# An antibody Fv against a bacterial carrier domain-containing protein

The site on this bacterial carrier domain-containing protein combines hydrophobic side chains, acidic groups and loop backbone. A binder must cover nonpolar surface while providing partners for the polar groups that it shields from water. Nothing here has been made or assayed; all structures and binding effects are computed.

Target sequence: MGQRLEELMAGLFNVERSAITDSFSMKDTAAWDSLKHMELILSVEQTFDIDLTFEEIVAMQSVHDIRRILRGKGVNGEYGSGG

Starting antibody Fv: VH: EVQLQESGPSLVKPSQTLSLTCSVTGDSNGLRLKSWIRKFPGNKLEYMGYITHSGSTYYHPSLKSRISITRDTSKNQHYLQLSSVTTEDTATYYCANGRGFYWGEGTLVTVSA VL: DIVLTQSPATLSVTPGDSVSLSCRASQSISGVLHWYQQKSHESPRLLIKYAAFLMSGIPSRFSGSGSGTDFTLSINSVETEDFGMYFCQQDYTSSITFGGGTKLEIK

Modelled complex:
């Protein structure tokens, strides 16, 4: 479950956790400008203890994208999480 | 909290292969990439390359024909091999967690006949 | 390769002075620029990531700014422990590069 991501983003954008859905996106969120984006990237790297490439940074344009990239980097590689 | 330590020879002869080991402790999840960086006399830094947790590598273009970076996740170690060394490879070699998030102490390697 | 040009090469100051160090990229790197400090006989330490974001444990007298090609590291009221080398680094491309460094030394 991506609860850590939802909490991180809700705090960063000053919104309720319920607003952080898969469709929450840069194009639909004026507060998600380029400076906020880099702040988000650093927060993701620190929270999940990972490194992001520039290609991944550019690709993270929605919560859906972020979750996909985090899975690809091994975040939440938990056993039994989907049987 | 992450600590890194380089080990290997301090003197290597020209044409030989330089082999270094980095041992990492305190790494929480092992997902950070593992890097090698060197500092030449005169304080010039060169990013040599890295290996990701999945085994993908990046190598500096000038080193591509001579460099190999590998890792052993069970030992929490990563390795540098640099073949066909010359005196121009004399430098302090650092390993790092991430692209430079935490650095080791560095080890001076001198290439001399 | 993206060339990072740091200036000045050496900056001599008295403790208490405020200073700015420059890093200029040969092409736009957006905000993918990081600053490191290396004191004598120590390993480099990451100060600032993504141009402006101060790492945990770094004193608030350090700050960073810039985007695109021109980046600045500022130290408000330099302290004696701040003397050493400062490097900028970009990983905007996979061909990661460092600047040539600025030596901050006591006047």
């Amino acid at each position: 479950m991506g609860q850590r991501l939802e909490e991180l983003m809700a705090g960063l954008f000053n919104v309720e956790r319920s607003a952080i859905t898969d469709s929450f996106s840069m194009k639909d969120t004026a507060a998600w400008d380029s400076l906020k984006h880099m702040e988000l990237i650093l927060s993701v790297e620190q929270t999940f203890d990972i490194d992001l490439t520039f290609e991944e940074i550019v690709a993270m344009q929605s919560v859906h994208d972020i979750r996909r990239i985090l899975r690809g980097k091994g975040v939440n590689g938990e056993y039994g999480s989907g049987g | 909290e992450v600590q890194l330590q380089e080990s290997g020879p301090s003197l290597v002869k020209p044409s030989q292969t330089l082999s270094l080991t980095c041992s990492v402790t305190g790494d929480s999840n092992g997902l950070r990439l593992k890097s090698w960086i060197r500092k030449f006399p005169g304080n010039k830094l060169e990013y040599m390359g890295y290996i990701t947790h999945s085994g993908s590598t990046y190598y500096h273009p000038s080193l591509k024909s001579r460099i190999s970076i590998t890792r052993d996740t069970s030992k929490n170690q990563h390795y540098l091999q640099l073949s066909s060394v010359t005196t121009e490879d004399t430098a302090t070699y650092y390993c790092a967690n991430g692209r430079g998030f935490y650095w080791g102490e560095g080890t001076l390697v001198t290439v001399s006949a | 390769d993206i060339v990072l040009t740091q200036s000045p090469a050496t900056l001599s100051v008295t403790p208490g002075d405020s200073v700015s160090l420059s890093c200029r990229a040969s092409q736009s790197i957006s905000g993918v620029l990081h600053w490191y400090q290396q004191k004598s006989h120590e390993s480099p330490r990451l100060l600032i990531k993504y141009a402006a974001f101060l790492m945990s444990g770094i004193p608030s007298r350090f700050s960073g700014s810039g985007s695109g090609t021109d980046f600045t590291l500022s130290i408000n009221s330099v302290e004696t422990e701040d003397f050493g080398m400062y490097f900028c680094q970009q990983d905007y491309t996979s061909s990661i590069t460092f600047g040539g460094g600025t030596k901050l030394e006591i006047k």

Residues are numbered sequentially along each chain, without an antibody numbering scheme. At the start, heavy-chain CDR-H1 lies along the target loop bearing Asp49 and Asp51, and light-chain CDR-L2 covers the target helix bearing Met38, Leu42 and Glu45. Each candidate is built from and compared with the working design, the best so far.

1. With heavy-chain H53Y and light-chain G31Y/Y92F, predicted binding outperforms the starting design. In CDR-H2, His53 contacts target Lys73 and hydrogen-bonds to its backbone; the longer tyrosine also reaches the backbone of target Gly72 and Gly74. In CDR-L1, Tyr31 meets target Met38, where glycine made no lasting contact. In CDR-L3, Phe92 keeps tyrosine's contact with target Phe54. Broader coverage may explain the gain, though no single mutation can be credited. All three enter the working design.

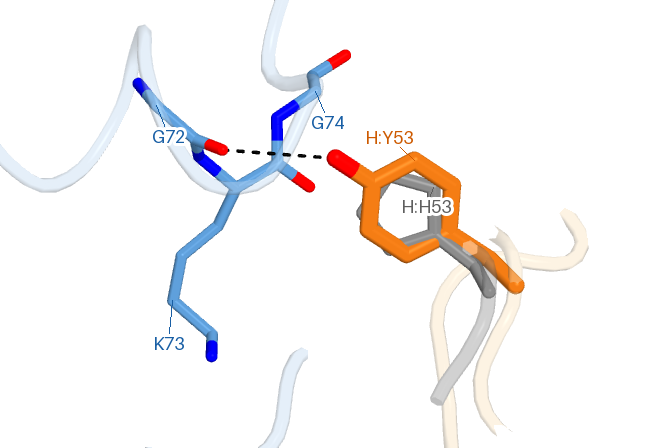
Heavy-chain H53Y beside target Gly72, Lys73 and Gly74, with the old side chain gray, the new one orange and target residues blue. Here and below, any dashes link polar atoms that lie close in one sampled model; the description keeps to bonds found in a majority of the models.

2. Heavy-chain Y53E with light-chain Y50N/F53V is predicted to be a strongly affinity-reducing change. The complex can no longer be modelled reliably, so the new contacts are unknown. In the working design, light-chain Tyr50 lies against target Met38, Ile41, Leu42, Glu45 and Ile57, while light-chain Phe53 covers target Leu35, Met38, Glu39 and Leu42. Losing both CDR-L2 rings plausibly strips the helix of its cover, but heavy-chain Tyr53 is lost too.

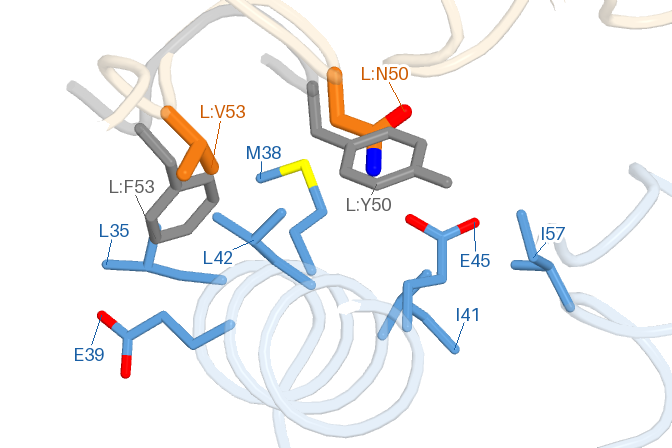
Light-chain Y50N/F53V with target Leu35, Met38, Glu39, Ile41, Leu42, Glu45 and Ile57.

3. Next to the working design, the heavy-chain R99Y variant is predicted to bind about equally well. In CDR-H3, arginine's hydrogen bond to the backbone of target Leu52 gives way to tyrosine's contact with target Asp51. Heavy-chain Asn29 gains a bond to the backbone of target Asp49, while heavy-chain Tyr53 loses its bond to target Gly74. These exchanges appear to balance, and Arg99 stays.

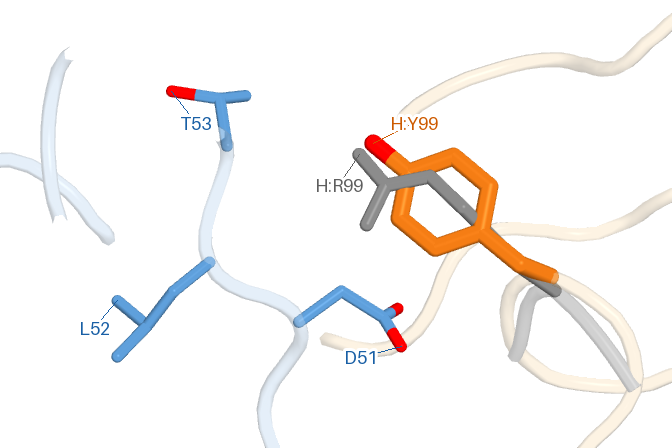
Heavy-chain R99Y near target Asp51, Leu52 and Thr53.

4. Assessed with heavy-chain N29D and light-chain F53H/M55V, the binder falls far short of the working design in predicted affinity. Heavy-chain Asn29 hydrogen-bonds to the backbone of target Phe48 and touches target Asp49; aspartate, which lacks the amide donor and brings a like charge, does neither. Light-chain His53 retains only target Leu42, and Val55 loses methionine's slight touch on target Gln46. Heavy-chain Arg32 and Tyr53 also lose bonds to target backbone, so the damage cannot be localized.

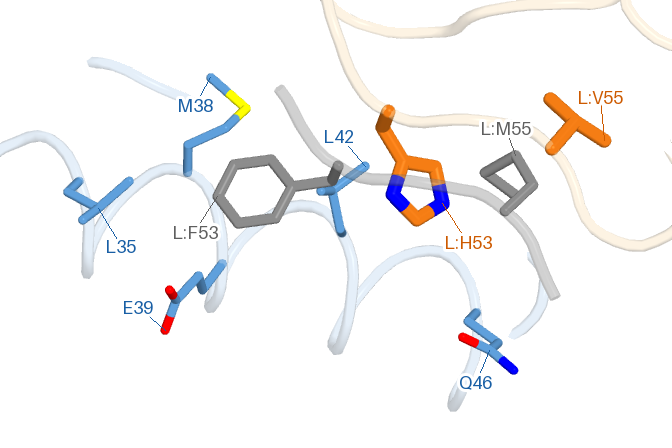
Light-chain F53H/M55V with target Leu35, Met38, Glu39, Leu42 and Gln46.

5. Light-chain Y50Q, on its own, sharply lowers predicted affinity. Glutamine still reaches target Met38 and Leu42, but gives up Ile41, Ile57 and the hydrogen bond to Glu45. A flexible amide seems a poor substitute for a rigid ring that covers hydrophobic side chains while holding a hydroxyl toward a carboxylate.

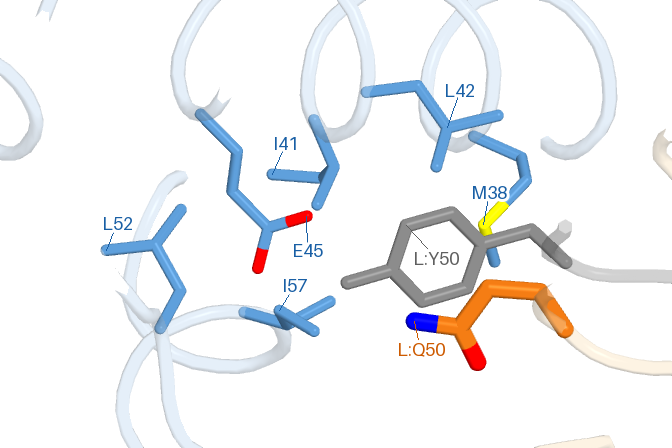
Light-chain Y50Q among target Met38, Ile41, Leu42, Glu45, Leu52 and Ile57.

6. Per the model, heavy-chain G98R/R99Q lowers affinity greatly. Where glycine only grazes target Asp51, Arg98 forms a salt bridge, and Gln99 bonds to the backbone of target Ile50 instead of Leu52. However, the binder shifts, and heavy-chain Leu31 leaves target Ile50, Gly74 and Val75. The new polar contacts apparently do not repay the lost packing.

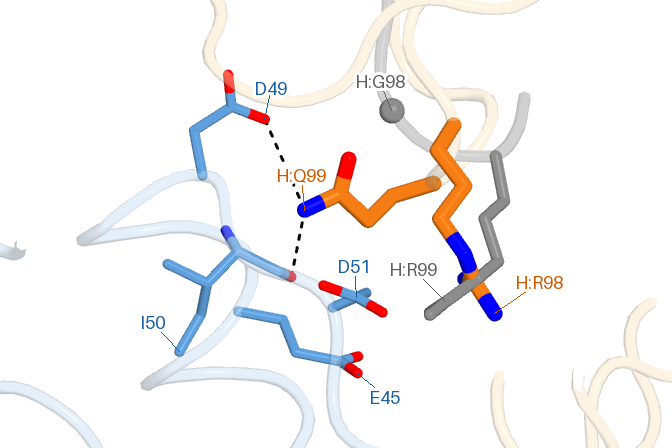
Heavy-chain G98R/R99Q near target Glu45, Asp49, Ile50 and Asp51, with the old binder superimposed on the new pose.

7. The light-chain Y50A variant's predicted binding underperforms the working design by a wide margin. No dependable binding arrangement emerges. Alanine removes both ring and hydroxyl, and its methyl group presumably cannot span the target surface from Met38 to Ile57.

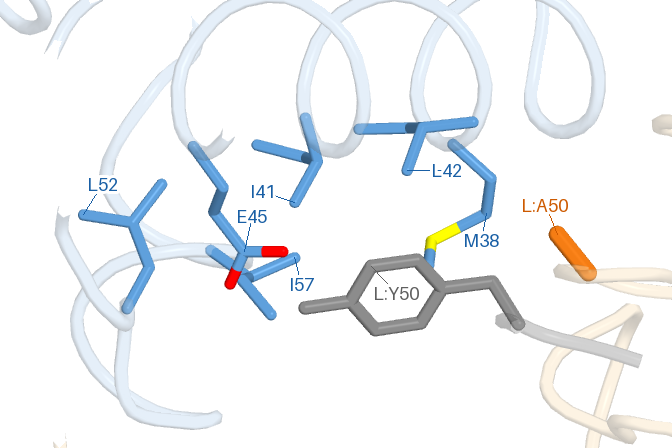
Light-chain Y50A with target Met38, Ile41, Leu42, Glu45, Leu52 and Ile57.

8. Heavy-chain N29I with light-chain F92W is computed to be an affinity-reducing change. Isoleucine cannot supply asparagine's hydrogen bond to the backbone of target Phe48 and finds no stable contact. Tryptophan still meets target Phe54, but light-chain Val32 no longer does, perhaps because the larger ring crowds it out. Either mutation could account for the decline.

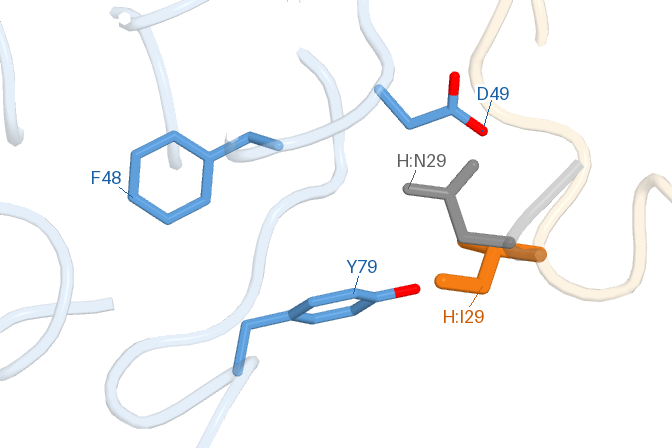
Heavy-chain N29I near target Phe48, Asp49 and Tyr79.

9. Next to the working design, the light-chain Y50V variant is predicted to bind far worse. The modelled pose is too uncertain to assign contacts. Valine is hydrophobic, but it is short and offers target Glu45 no hydrogen bond, which suggests that nonpolar character alone is insufficient here.

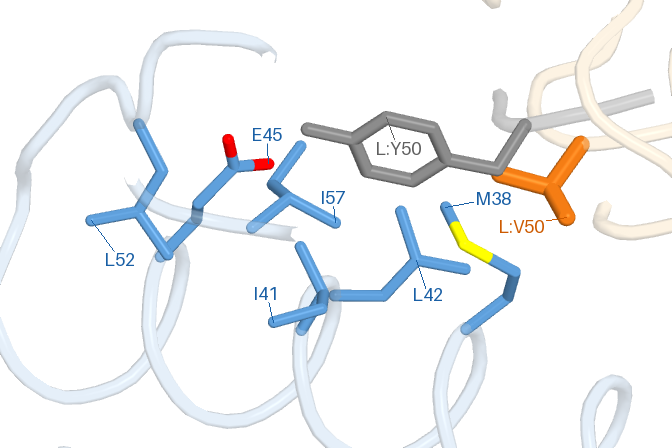
Light-chain Y50V with target Met38, Ile41, Leu42, Glu45, Leu52 and Ile57.

10. Assessed with heavy-chain L33D, the binder outperforms the working design in predicted affinity. Like leucine, this CDR-H1 aspartate touches target Asp51 and hydrogen-bonds to it through its own backbone. Heavy-chain Arg99 trades its bond to target Leu52 for contact with Asp51. The mutation brings like charges close together, normally a penalty, and the contacts do not explain the gain. Asp33 joins the working design.

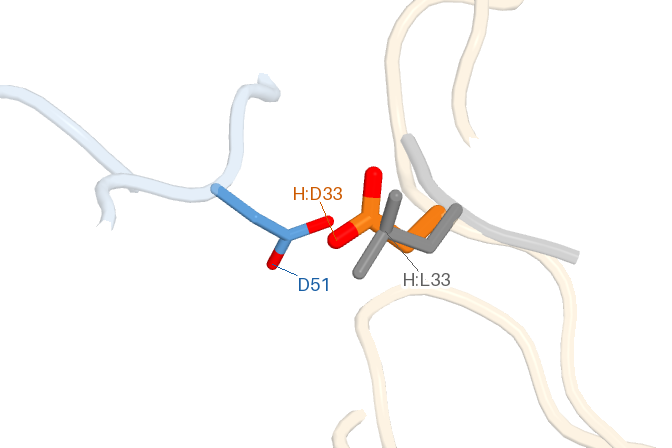
Heavy-chain L33D beside target Asp51.

11. Heavy-chain D33N with light-chain Y31N lowers predicted affinity. Asn33 keeps the backbone hydrogen bond to target Asp51 and removes the charge opposition there, although heavy-chain Asp27 now approaches the like-charged target Asp49. Light-chain Asn31 still touches target Met38, but an amide offers methionine less nonpolar surface than a ring does. The effects of the two mutations cannot be separated.

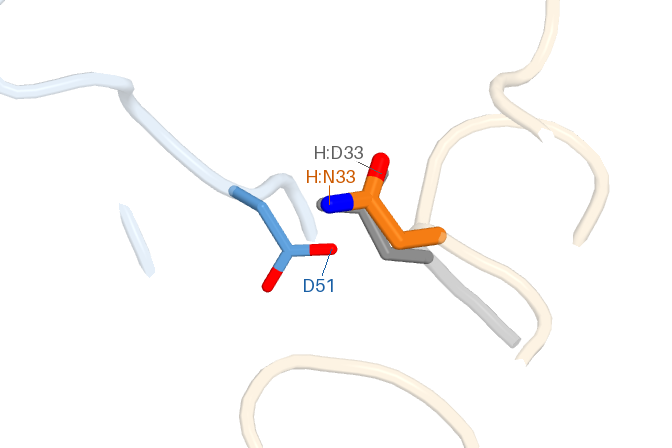
Heavy-chain D33N beside target Asp51.

12. Per the model, light-chain Y50S lowers affinity steeply. Serine merely brushes target Met38, and heavy-chain Tyr53 loses its bond to the backbone of target Gly74. Serine's hydroxyl, held close to the main chain, does not reproduce the bond to target Glu45. As with glutamine, alanine and valine, the likely deficit is tyrosine's combination of reach and broad surface.

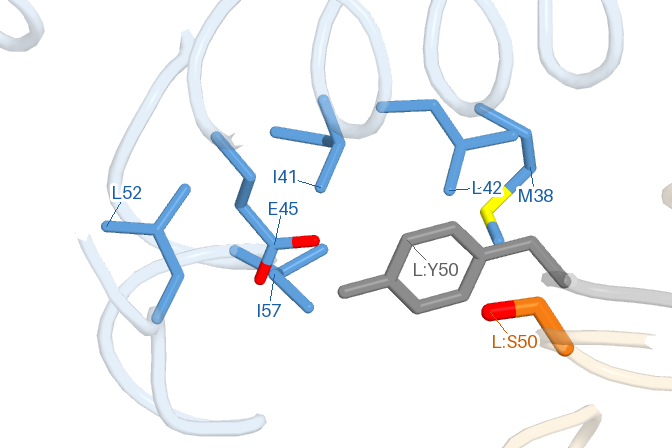
Light-chain Y50S with target Met38, Ile41, Leu42, Glu45, Leu52 and Ile57.

13. The heavy-chain L31M/D33H variant's predicted binding underperforms the working design. Methionine keeps leucine's contacts with target Ile50, Gly74 and Val75, and histidine keeps the backbone bond to target Asp51. Heavy-chain Arg99 regains its bond to target Leu52, while heavy-chain Tyr53 loses some contact with target Gly74. These small differences offer no clear explanation, though relieving the like-charge pair again comes without a net gain.

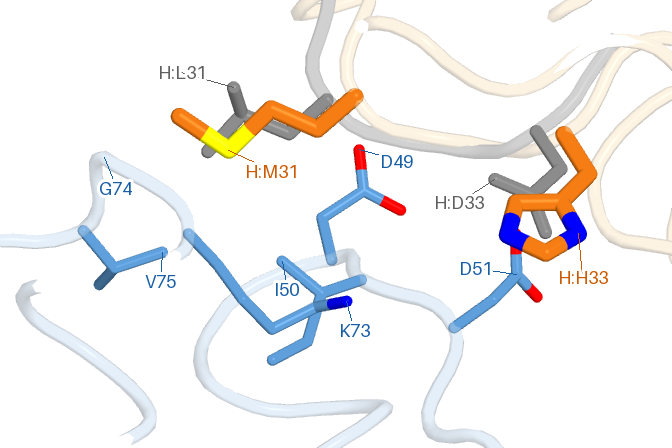
Heavy-chain L31M/D33H with target Asp49, Ile50, Asp51, Lys73, Gly74 and Val75.

14. Heavy-chain G98H/F101T is predicted to be a strongly affinity-reducing change. His98 presses against target Asp51, and Thr101 loses phenylalanine's contact with target Gln46. The binder shifts: heavy-chain Arg99 gains a salt bridge to target Asp49, but heavy-chain Ser28, Asn29 and Leu31 lose their holds on target Asp49, Phe48 and Ile50, respectively. As in candidate 6, bulk at position 98 may displace CDR-H1, though neither candidate isolates it.

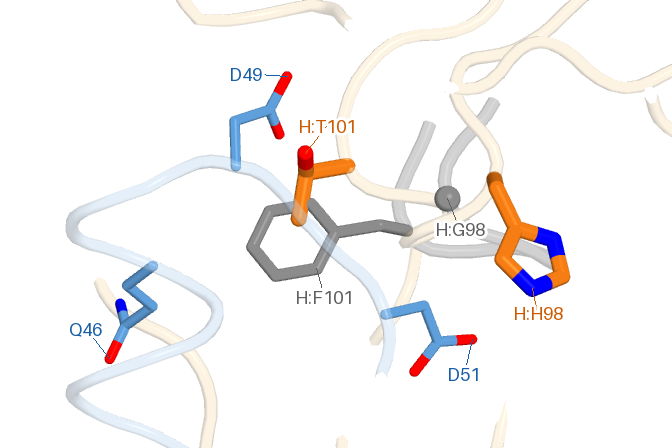
Heavy-chain G98H/F101T near target Gln46, Asp49 and Asp51.

15. Next to the working design, the variant with heavy-chain F101L and light-chain A52V is predicted to bind better. Leu101 gives up the contact with target Gln46, while Val52 lightly touches target Leu35, which alanine did not. Elsewhere, heavy-chain Tyr53 gains contact with target Tyr79. A subtle adjustment of fit may be responsible, but the direct contacts explain little. Both mutations are carried forward.

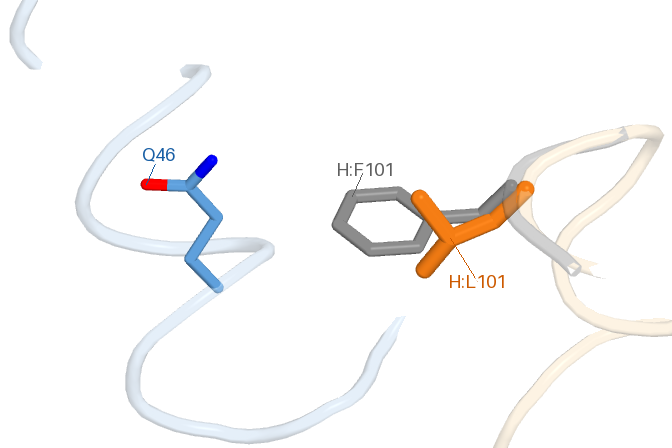
Heavy-chain F101L near target Gln46.

16. Assessed with heavy-chain Y53E, the binder performs about like the working design in predicted affinity. Glutamate keeps contact with target Lys73 but loses the bonds to the backbone of Gly72 and Gly74 and the contact with Tyr79. Heavy-chain Leu31 also leaves target Gly74. Attraction to the lysine might compensate, although no salt bridge is modelled. This tolerance suggests that the light-chain mutations drove the loss in candidate 2. Tyr53 is retained.

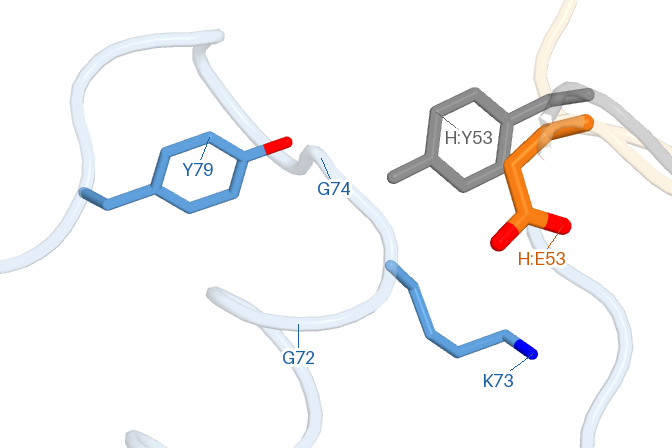
Heavy-chain Y53E with target Gly72, Lys73, Gly74 and Tyr79.

The best design overall is candidate 15, carrying heavy-chain L33D/H53Y/F101L and light-chain G31Y/A52V/Y92F. It is predicted to bind far better than the starting design, with a confidently modelled interface.

Final design: VH: EVQLQESGPSLVKPSQTLSLTCSVTGDSNGLRDKSWIRKFPGNKLEYMGYITYSGSTYYHPSLKSRISITRDTSKNQHYLQLSSVTTEDTATYYCANGRGLYWGEGTLVTVSA VL: DIVLTQSPATLSVTPGDSVSLSCRASQSISYVLHWYQQKSHESPRLLIKYAVFLMSGIPSRFSGSGSGTDFTLSINSVETEDFGMYFCQQDFTSSITFGGGTKLEIK

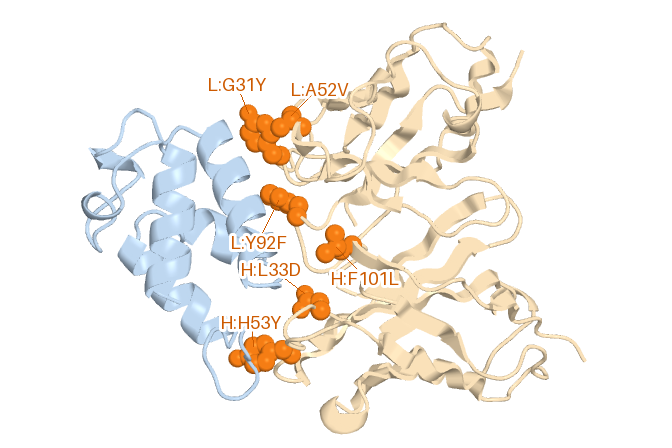
The whole final complex, with the target pale blue, the binder pale orange and side chains that differ from the start shown as orange spheres.

Against this target, the predictions favor aromatic cover for the helix running through Met38 and Leu42. The clearest preference is light-chain Tyr50, which combines broad packing with a hydrogen bond to target Glu45; every smaller or nonaromatic replacement tried fares far worse. Light-chain Phe53 and Tyr31 extend that cover, light-chain Lys49 pairs with Glu45, and light-chain Val32 and Phe92 meet target Phe54, though none is tested alone.

Along the target's acidic loop, the favored design uses heavy-chain Asn29 as a backbone partner for Phe48, Leu31 as a hydrophobic contact for Ile50 and Val75, and Arg32 for salt bridges to Asp49 and Asp51. Aspartate is preferred at heavy-chain position 33 despite its charge. Heavy-chain position 53 accepts tyrosine or glutamate, and position 99 accepts arginine or tyrosine. The predictions argue against shrinking the CDR-L2 rings and, less firmly, against replacing heavy-chain Asn29 or enlarging heavy-chain Gly98. They do not reward a new salt bridge that comes with CDR-H1 displaced from the target loop.